# Shaping a nanobody against ribosomal protein bS6

The target is small ribosomal subunit protein bS6 from Verrucomicrobiota, or possibly one domain of it: MHTKTYKASFILDTHNYNQPTETIIERLKTVITSIQGEILNVLDMGDKALSRVTKQKFTSGRYVQIDIKGPGSIPQVLKEKLRLDKTINRILIETI

The starting binder is a 112-residue nanobody (VHH): EVQLVESGGGLVQAGGSLRLSCVASGISSKLPFAAWYRQPPGNERDWVATIVSKKPYYADSVKGRFTVSRDNAKNTLYLQMNSLEPEDTATYYCWDFTENIWGQGTLVTVSS

A model of the two together, with the target as the first chain:
């Protein structure tokens, strides 16, 4: 069984839905484990201000990183399962 | 397509109780990730409660009074509201994060 290690970076929308970060993080962990991902680490990096020069911007975003061990399908399947979730503004997945 | 239908709202006196239901129907009608929101008259929708798997989360204003639960066999999300106060008056909505869909809402009016 070939597994890889990933760093998944998320920018969460903390403004438009008023949902606590912990509920979003728990949802992310549940989705990851449902696609055979093992959670190695969760880093809640807190709110960060986004650049004010963009026209479609949030004044802040919550940055979260999750280290994942799992099959090579993780990047594609994770993005697909979260594609409609409006509480997640950005997903970046890097193989590490 | 998935649809969400809220029910159980009504007029209740302060201190009373109500139980709201949100029933999911349609293709892939599971409620793995859903939440309750409310919109008081003349105000924006605000978060009330979320259940993720079996772990509930609540807004500070409703902790100890409201209980969120889910019946997976019935594809139904519940909100038990006890010790209701006039400030709980709102239209209550169910939101499915995965499908990004809202129900049409159920009105709760709490009189003093």
């Amino acid at each position: 069984m070939h597994t890889k290690t990933y760093k998944a970076s998320f920018i969460l929308d903390t403004h438009n839905y008023n949902q606590p970060t912990e509920t979003i993080i728990e949802r992310l962990k549940t989705v990851i484990t449902s696609i055979q991902g093992e959670i190695l680490n969760v880093l809640d990096m807190g709110d960060k201000a986004l650049s004010r020069v963009t026209k479609q911007k949030f004044t802040s975003g919550r940055y979260v990183q999750i280290d994942i061990k799992g099959p090579g399908s993780i990047p594609q399947v994770l993005k697909e399962k979260l594609r409609l979730d409006k509480t997640i503004n950005r997903i970046l997945i890097e193989t590490i | 397509e998935v649809q969400l239908v809220e029910s159980g709202g009504g007029l209740v006196q302060a201190g009373g109780s109500l139980r709201l239901s949100c029933v999911a129907s349609g293709i892939s009608s599971k409620l793995p990730f859903a939440a309750w929101y409310r919109q008081p008259p003349g105000n924006e929708r605000d978060w009330v409660a979320t259940i993720v798997s079996k772990k509930p989360y609540y807004a500070d204003s409703v902790k100890g009074r409201f209980t969120v639960s889910r019946d997976n066999a019935k594809n139904t999300l519940y909100l038990q509201m006890n010790s209701l106060e006039p400030e709980d008056t709102a239209t209550y909505y169910c939101w499915d994060f995965t499908e990004n869909i809202w129900g049409q809402g159920t009105l709760v009016t709490v009189s003093s």

The site on bS6 includes a loop running from Tyr17 to Pro20 and a helical face presenting Glu22, Thr23, Glu26, Arg27, Thr30 and Val31. Helical Lys81 and a second loop, Leu84 to Thr87, complete it. Initially, the nanobody meets the first loop mainly with framework residues, the helical face mainly with CDR1 and CDR2, and the second loop with CDR3. Nanobody residues are numbered sequentially, without an antibody numbering scheme.

All structures and effects described here are computed, and none has been measured in the laboratory. Each mutant is compared with the parent sequence, meaning the best design up to that point.

## 1. F33W/E99M

F33W/E99M is predicted to weaken binding. In the parent, CDR1 Phe33 lies against target Arg27, Thr30 and Val31, while CDR3 Glu99 only grazes target Leu84. The mutant has no reliable modelled placement. Tryptophan may be too bulky here, but the simultaneous removal of a charge at 99 prevents blaming either mutation alone.

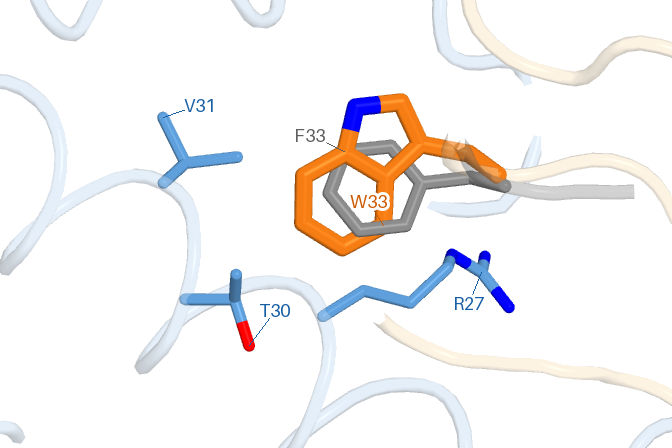
F33W beside target Arg27, Thr30 and Val31, with the old side chain in gray, the new one in orange and target residues in blue. Only one of the repeated predictions is pictured each time, with dashes for its possible hydrogen bonds; the text goes by what most predictions agree on, which may be fewer bonds.

## 2. Y57F

Y57F gives a predicted gain. Tyr57 in CDR2 packs against target Glu22 and Thr23; phenylalanine keeps both and adds Glu26. Removing the hydroxyl may let the ring settle closer to the nonpolar stems of the glutamates. Y57F joins the parent sequence.

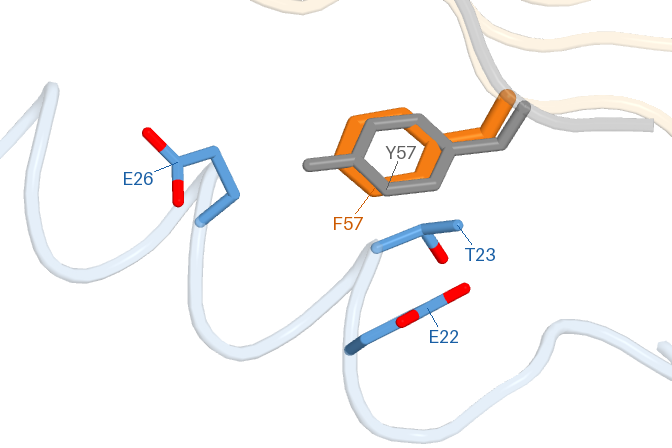
Y57F with target Glu22, Thr23 and Glu26.

## 3. S53D/T98V

For S53D/T98V, the result is a large predicted loss. CDR2 Ser53 just reaches target Thr30, and CDR3 Thr98 brushes target Lys81 and Leu84. Such light contacts do not explain why the mutant's binding mode becomes uncertain, and the new charge at 53 cannot be separated from the lost hydroxyl at 98.

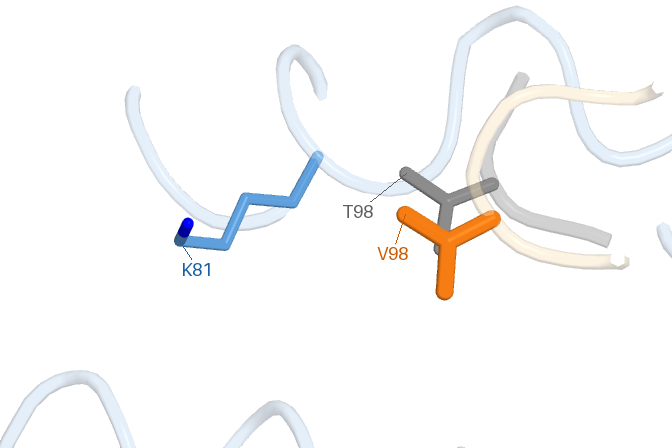
T98V near target Lys81, with the mutant superimposed on the parent's pose.

## 4. F57T

F57T is predicted to weaken binding sharply. The binder's Phe57 spans target Glu22, Thr23 and Glu26, and with threonine no convincing complex emerges. A short, branched side chain probably cannot cover that full turn of helix.

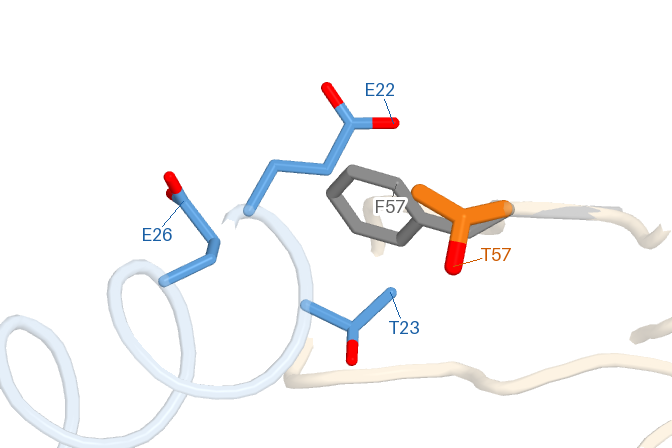
F57T overlaid on the parent's pose, beside target Glu22, Thr23 and Glu26.

## 5. F33I

A large predicted loss follows F33I. The mutation removes the binder's ring from target Arg27, Thr30 and Val31, and the docking becomes unreliable. Isoleucine is still hydrophobic, so shape seems to matter: a flat ring can lie along an arginine side chain in a way that a branched one cannot.

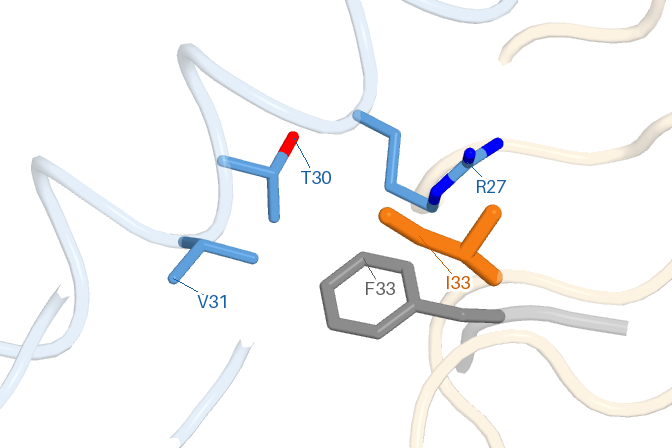
F33I placed in the parent's pose, with target Arg27, Thr30 and Val31.

## 6. F33L/T98M

F33L/T98M is expected to bind much more weakly. Leucine replaces the ring facing target Arg27, Thr30 and Val31, while methionine lengthens a residue that scarcely meets target Lys81 and Leu84. The mutant's orientation is unresolved. This fits a preference for a ring at 33, although T98M may contribute.

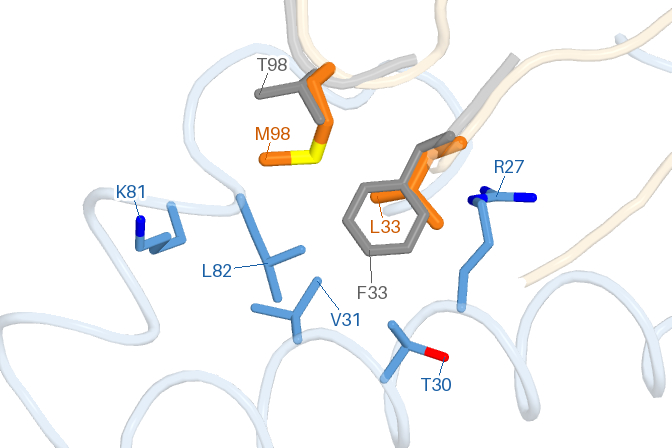
F33L/T98M with target Arg27, Thr30, Val31, Lys81 and Leu82.

## 7. F97L

F97L is predicted to strengthen binding substantially. In CDR3, Phe97 contacts target Gln19 and Arg27, whereas leucine keeps only Arg27. Elsewhere on the binder, Thr50 gains a hydrogen bond to Gln19, and Tyr37 recovers the packing against target Tyr17 seen in the starting design.

The smaller side chain plausibly leaves Gln19 room to find a polar partner, so giving up one contact can benefit its neighbors. F97L is carried forward alongside Y57F.

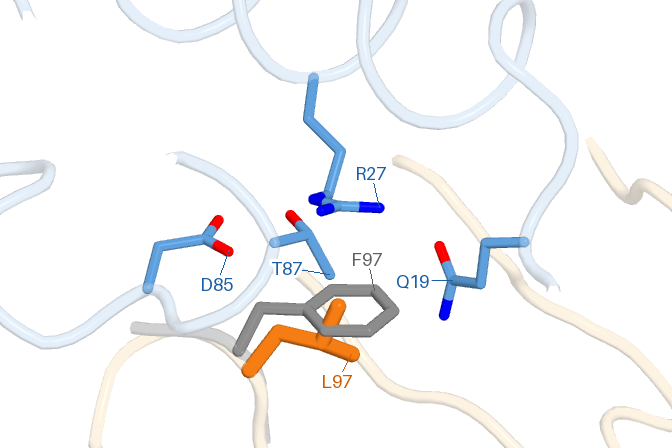
F97L among target Gln19, Arg27, Asp85 and Thr87.

## 8. N100V

With N100V comes a large predicted loss. CDR3 Asn100 rests against target Leu84 and Lys86, and the valine mutant cannot be placed with confidence. The nearby leucine might seem to invite a hydrophobic partner, but asparagine's polarity or backbone preferences may suit this loop better.

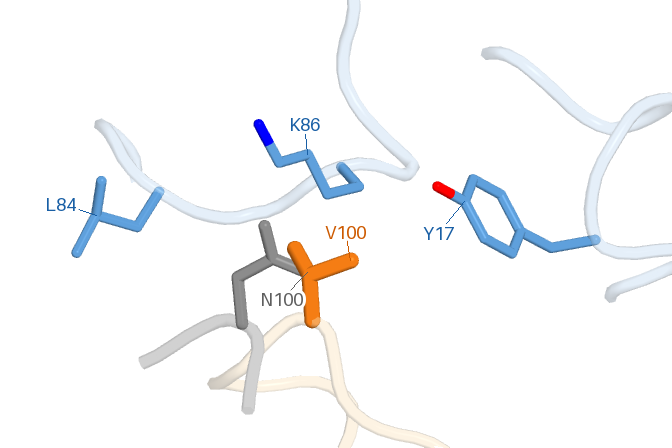
N100V with target Tyr17, Leu84 and Lys86.

## 9. V52R

V52R greatly weakens predicted binding. CDR2 Val52 sits against target Glu26 and Arg27; arginine leaves no dependable model of the complex. Although it could in principle pair with Glu26, its long side chain probably crowds the helix and brings positive charge close to Arg27.

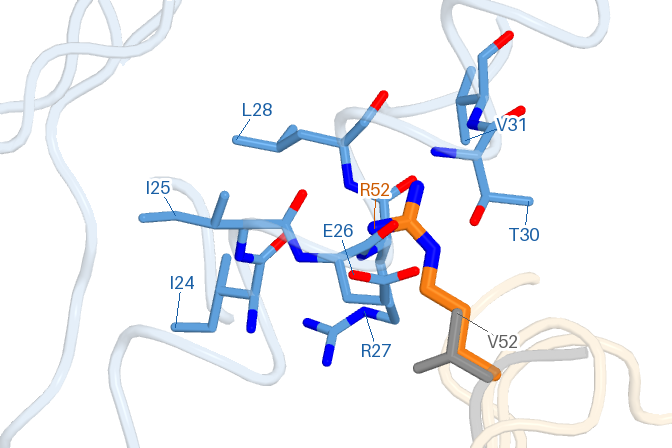
V52R superimposed on the parent's pose, along the target stretch from Ile24 to Val31.

## 10. F57K

F57K produces a large predicted loss. Lysine offers a complementary charge to target Glu22 and Glu26, yet without the binder's ring across those residues and Thr23, the pose is uncertain. Together with F57T, this suggests that broad packing matters more here than charge matching.

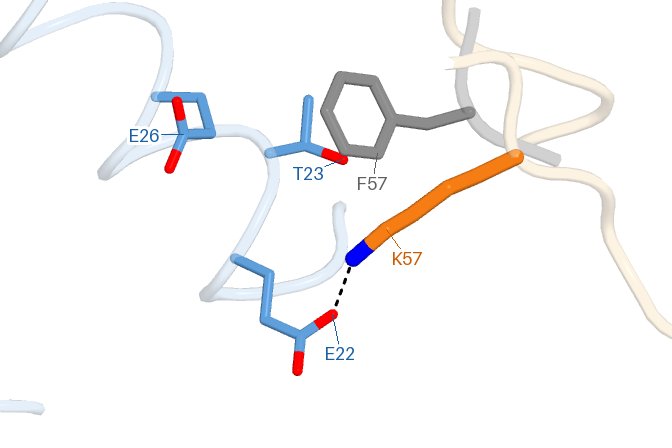
F57K beside target Glu22, Thr23 and Glu26.

## 11. F33Y

F33Y is predicted to weaken binding. The binder's tyrosine contacts the same target residues as phenylalanine, Arg27, Thr30 and Val31, so the contacts do not explain the loss. The added hydroxyl may be awkward to fit or costly to remove from water.

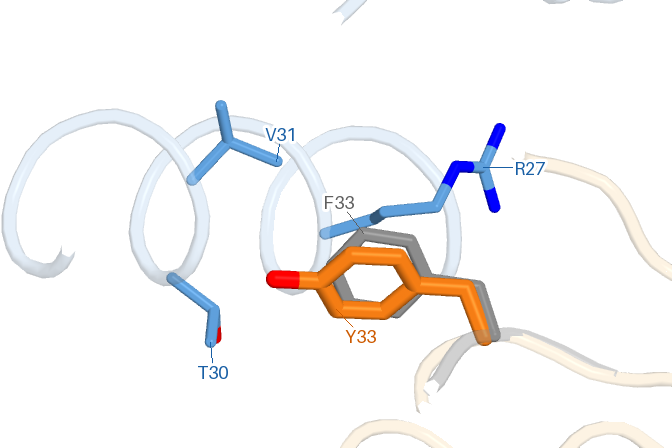
F33Y against target Arg27, Thr30 and Val31.

## 12. W95E

The predicted loss for W95E is large. CDR3 Trp95 bridges both target loops through Tyr17, Lys86 and Thr87, while glutamate makes no persistent target contact. The binder's Tyr37 also loses its packing and backbone hydrogen bond with target Tyr17, and its Asp46 loses a hydrogen bond to target Asn18.

New packing between binder Thr50 and target Thr23 does not compensate. The tryptophan appears to support the neighboring framework contacts as well as making its own.

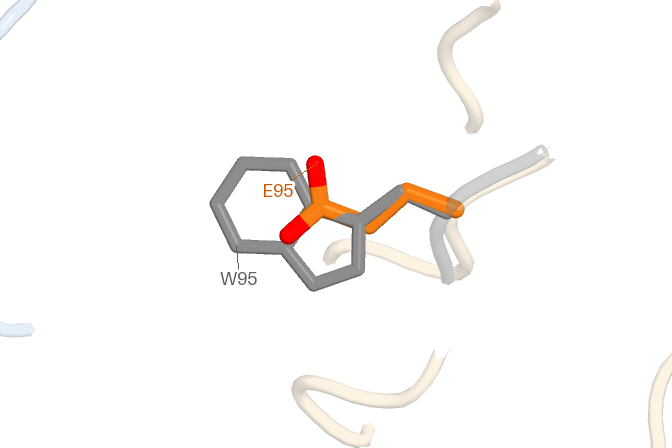
W95E with the parent binder laid onto the mutant's pose, where no target residue is close enough to be drawn.

## 13. F33H/A35S

F33H/A35S is predicted to weaken binding considerably. In CDR1, histidine at 33 retains target Arg27 but gives up Thr30 and Val31. Serine at 35 turns alanine's faint contact with target Gln19 into a hydrogen bond, while binder Thr50 loses its own bond to Gln19. Packing therefore shrinks as one polar partner replaces another, though either mutation, or their combination, could drive the loss.

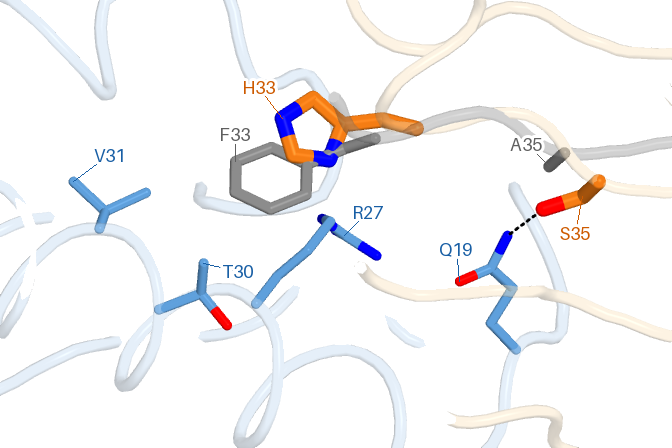
F33H/A35S with target Gln19, Arg27, Thr30 and Val31.

## 14. P32I/S53T

P32I/S53T yields a predicted gain. Neither proline nor isoleucine at CDR1 position 32 makes steady contact with the target, and threonine at CDR2 position 53, like serine, only skims target Thr30. Binder Thr50 gains packing against target Thr23, while Leu97 loses its contact with target Arg27.

These exchanges offer no clear explanation, though a change in loop conformation is possible. Neither mutation can be credited individually, and both enter the parent sequence.

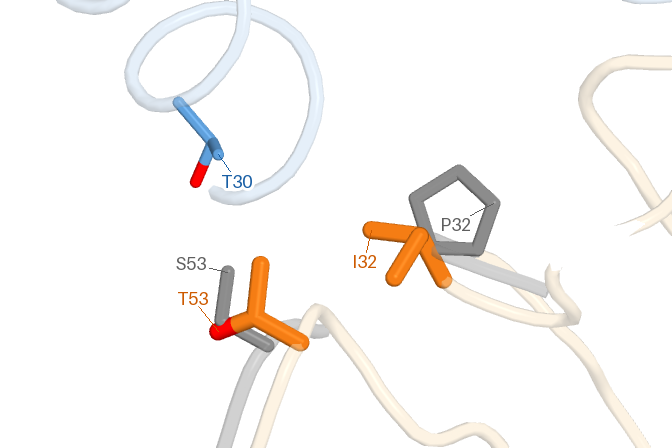
P32I/S53T with target Thr30.

## 15. V52L

V52L brings a large predicted loss. Leucine is only one carbon larger than the binder's valine against target Glu26 and Arg27, yet the mutant has no well-defined pose. Since arginine also fares poorly here, limited space or a need for valine's branching is a likelier explanation than charge alone.

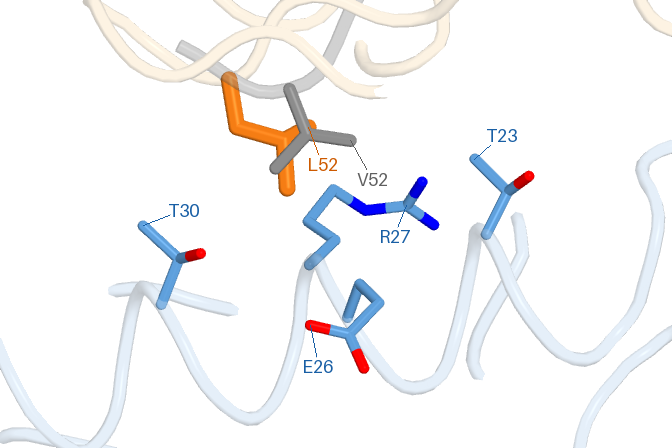
V52L near target Thr23, Glu26, Arg27 and Thr30.

## 16. F33H

F33H alone leaves predicted binding essentially unchanged. Histidine keeps target Arg27 and Thr30 but loses Val31. Binder Leu97 regains Arg27, and Thr50 gives up its packing on target Thr23. A compact, flat ring appears sufficient at 33 in this background, even when polar. The parent keeps phenylalanine.

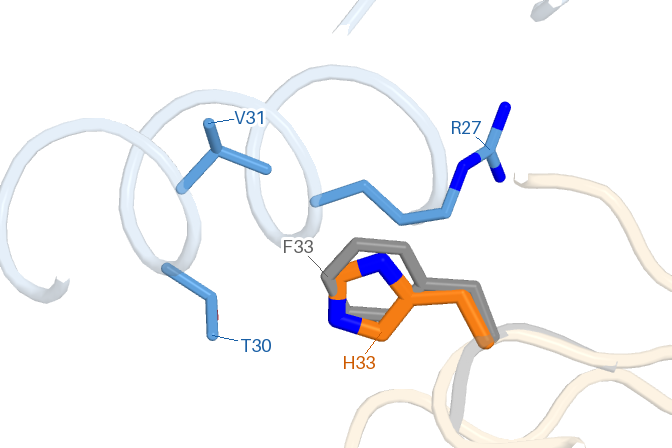
F33H beside target Arg27, Thr30 and Val31.

## 17. A35S

On its own, A35S makes little predicted difference. The binder's serine hydrogen-bonds to target Gln19, which alanine hardly reaches, and Leu97 again picks up target Arg27. The new bond may merely repay the cost of taking a hydroxyl out of water. Alanine stays.

F33H and A35S are thus each about neutral, despite their large predicted loss together. They may interfere with one another, but the pair was made before P32I/S53T, so the background could also matter.

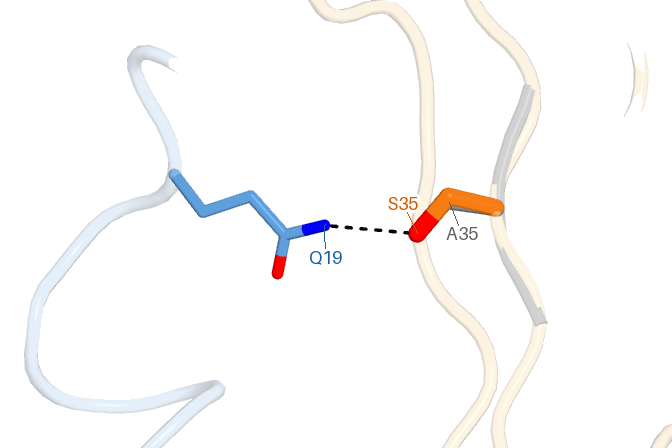
A35S with target Gln19.

## The final design

The best design overall carries P32I/S53T/Y57F/F97L: EVQLVESGGGLVQAGGSLRLSCVASGISSKLIFAAWYRQPPGNERDWVATIVTKKPFYADSVKGRFTVSRDNAKNTLYLQMNSLEPEDTATYYCWDLTENIWGQGTLVTVSS

It shows a large predicted gain over the starting nanobody, and its interface is modelled with confidence.

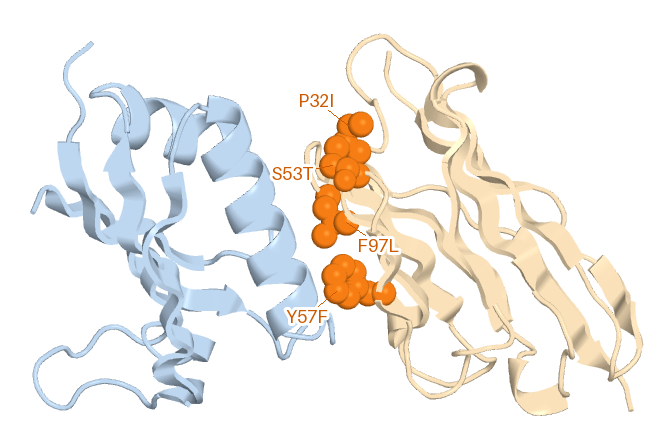
The final complex, with the target in pale blue, the binder in pale orange and side chains that differ from the start as orange spheres.

## What this target wants from a binder

Along the target helix, the predictions favor close-fitting side chains. Binder position 33 suits a compact ring against Arg27, Thr30 and Val31: phenylalanine, or histidine in the final background. Position 57 favors phenylalanine across Glu22, Thr23 and Glu26, and position 52 favors valine against Glu26 and Arg27. Binder Lys55 adds a salt bridge to Glu26, though it is never varied.

At the target loops, the predictions favor keeping binder Trp95 against Tyr17, Lys86 and Thr87, and Asn100 against Leu84 and Lys86. Also unvaried, Tyr37, Asp46 and Thr50 supply hydrogen bonds to the target's Tyr17 backbone, Asn18 and Gln19, with Trp47 packing alongside. Leucine is preferred to phenylalanine at 97, perhaps because it makes room for this network. Ile32 and Thr53 are supported only as a pair.

The models argue against branched aliphatic residues or larger rings at 33, longer side chains at 52, valine at 100, and trading the aromatic surface at 57 or 95 for a small or charged group. An opposite charge nearby or an extra hydrogen bond is not enough by itself to improve predicted binding.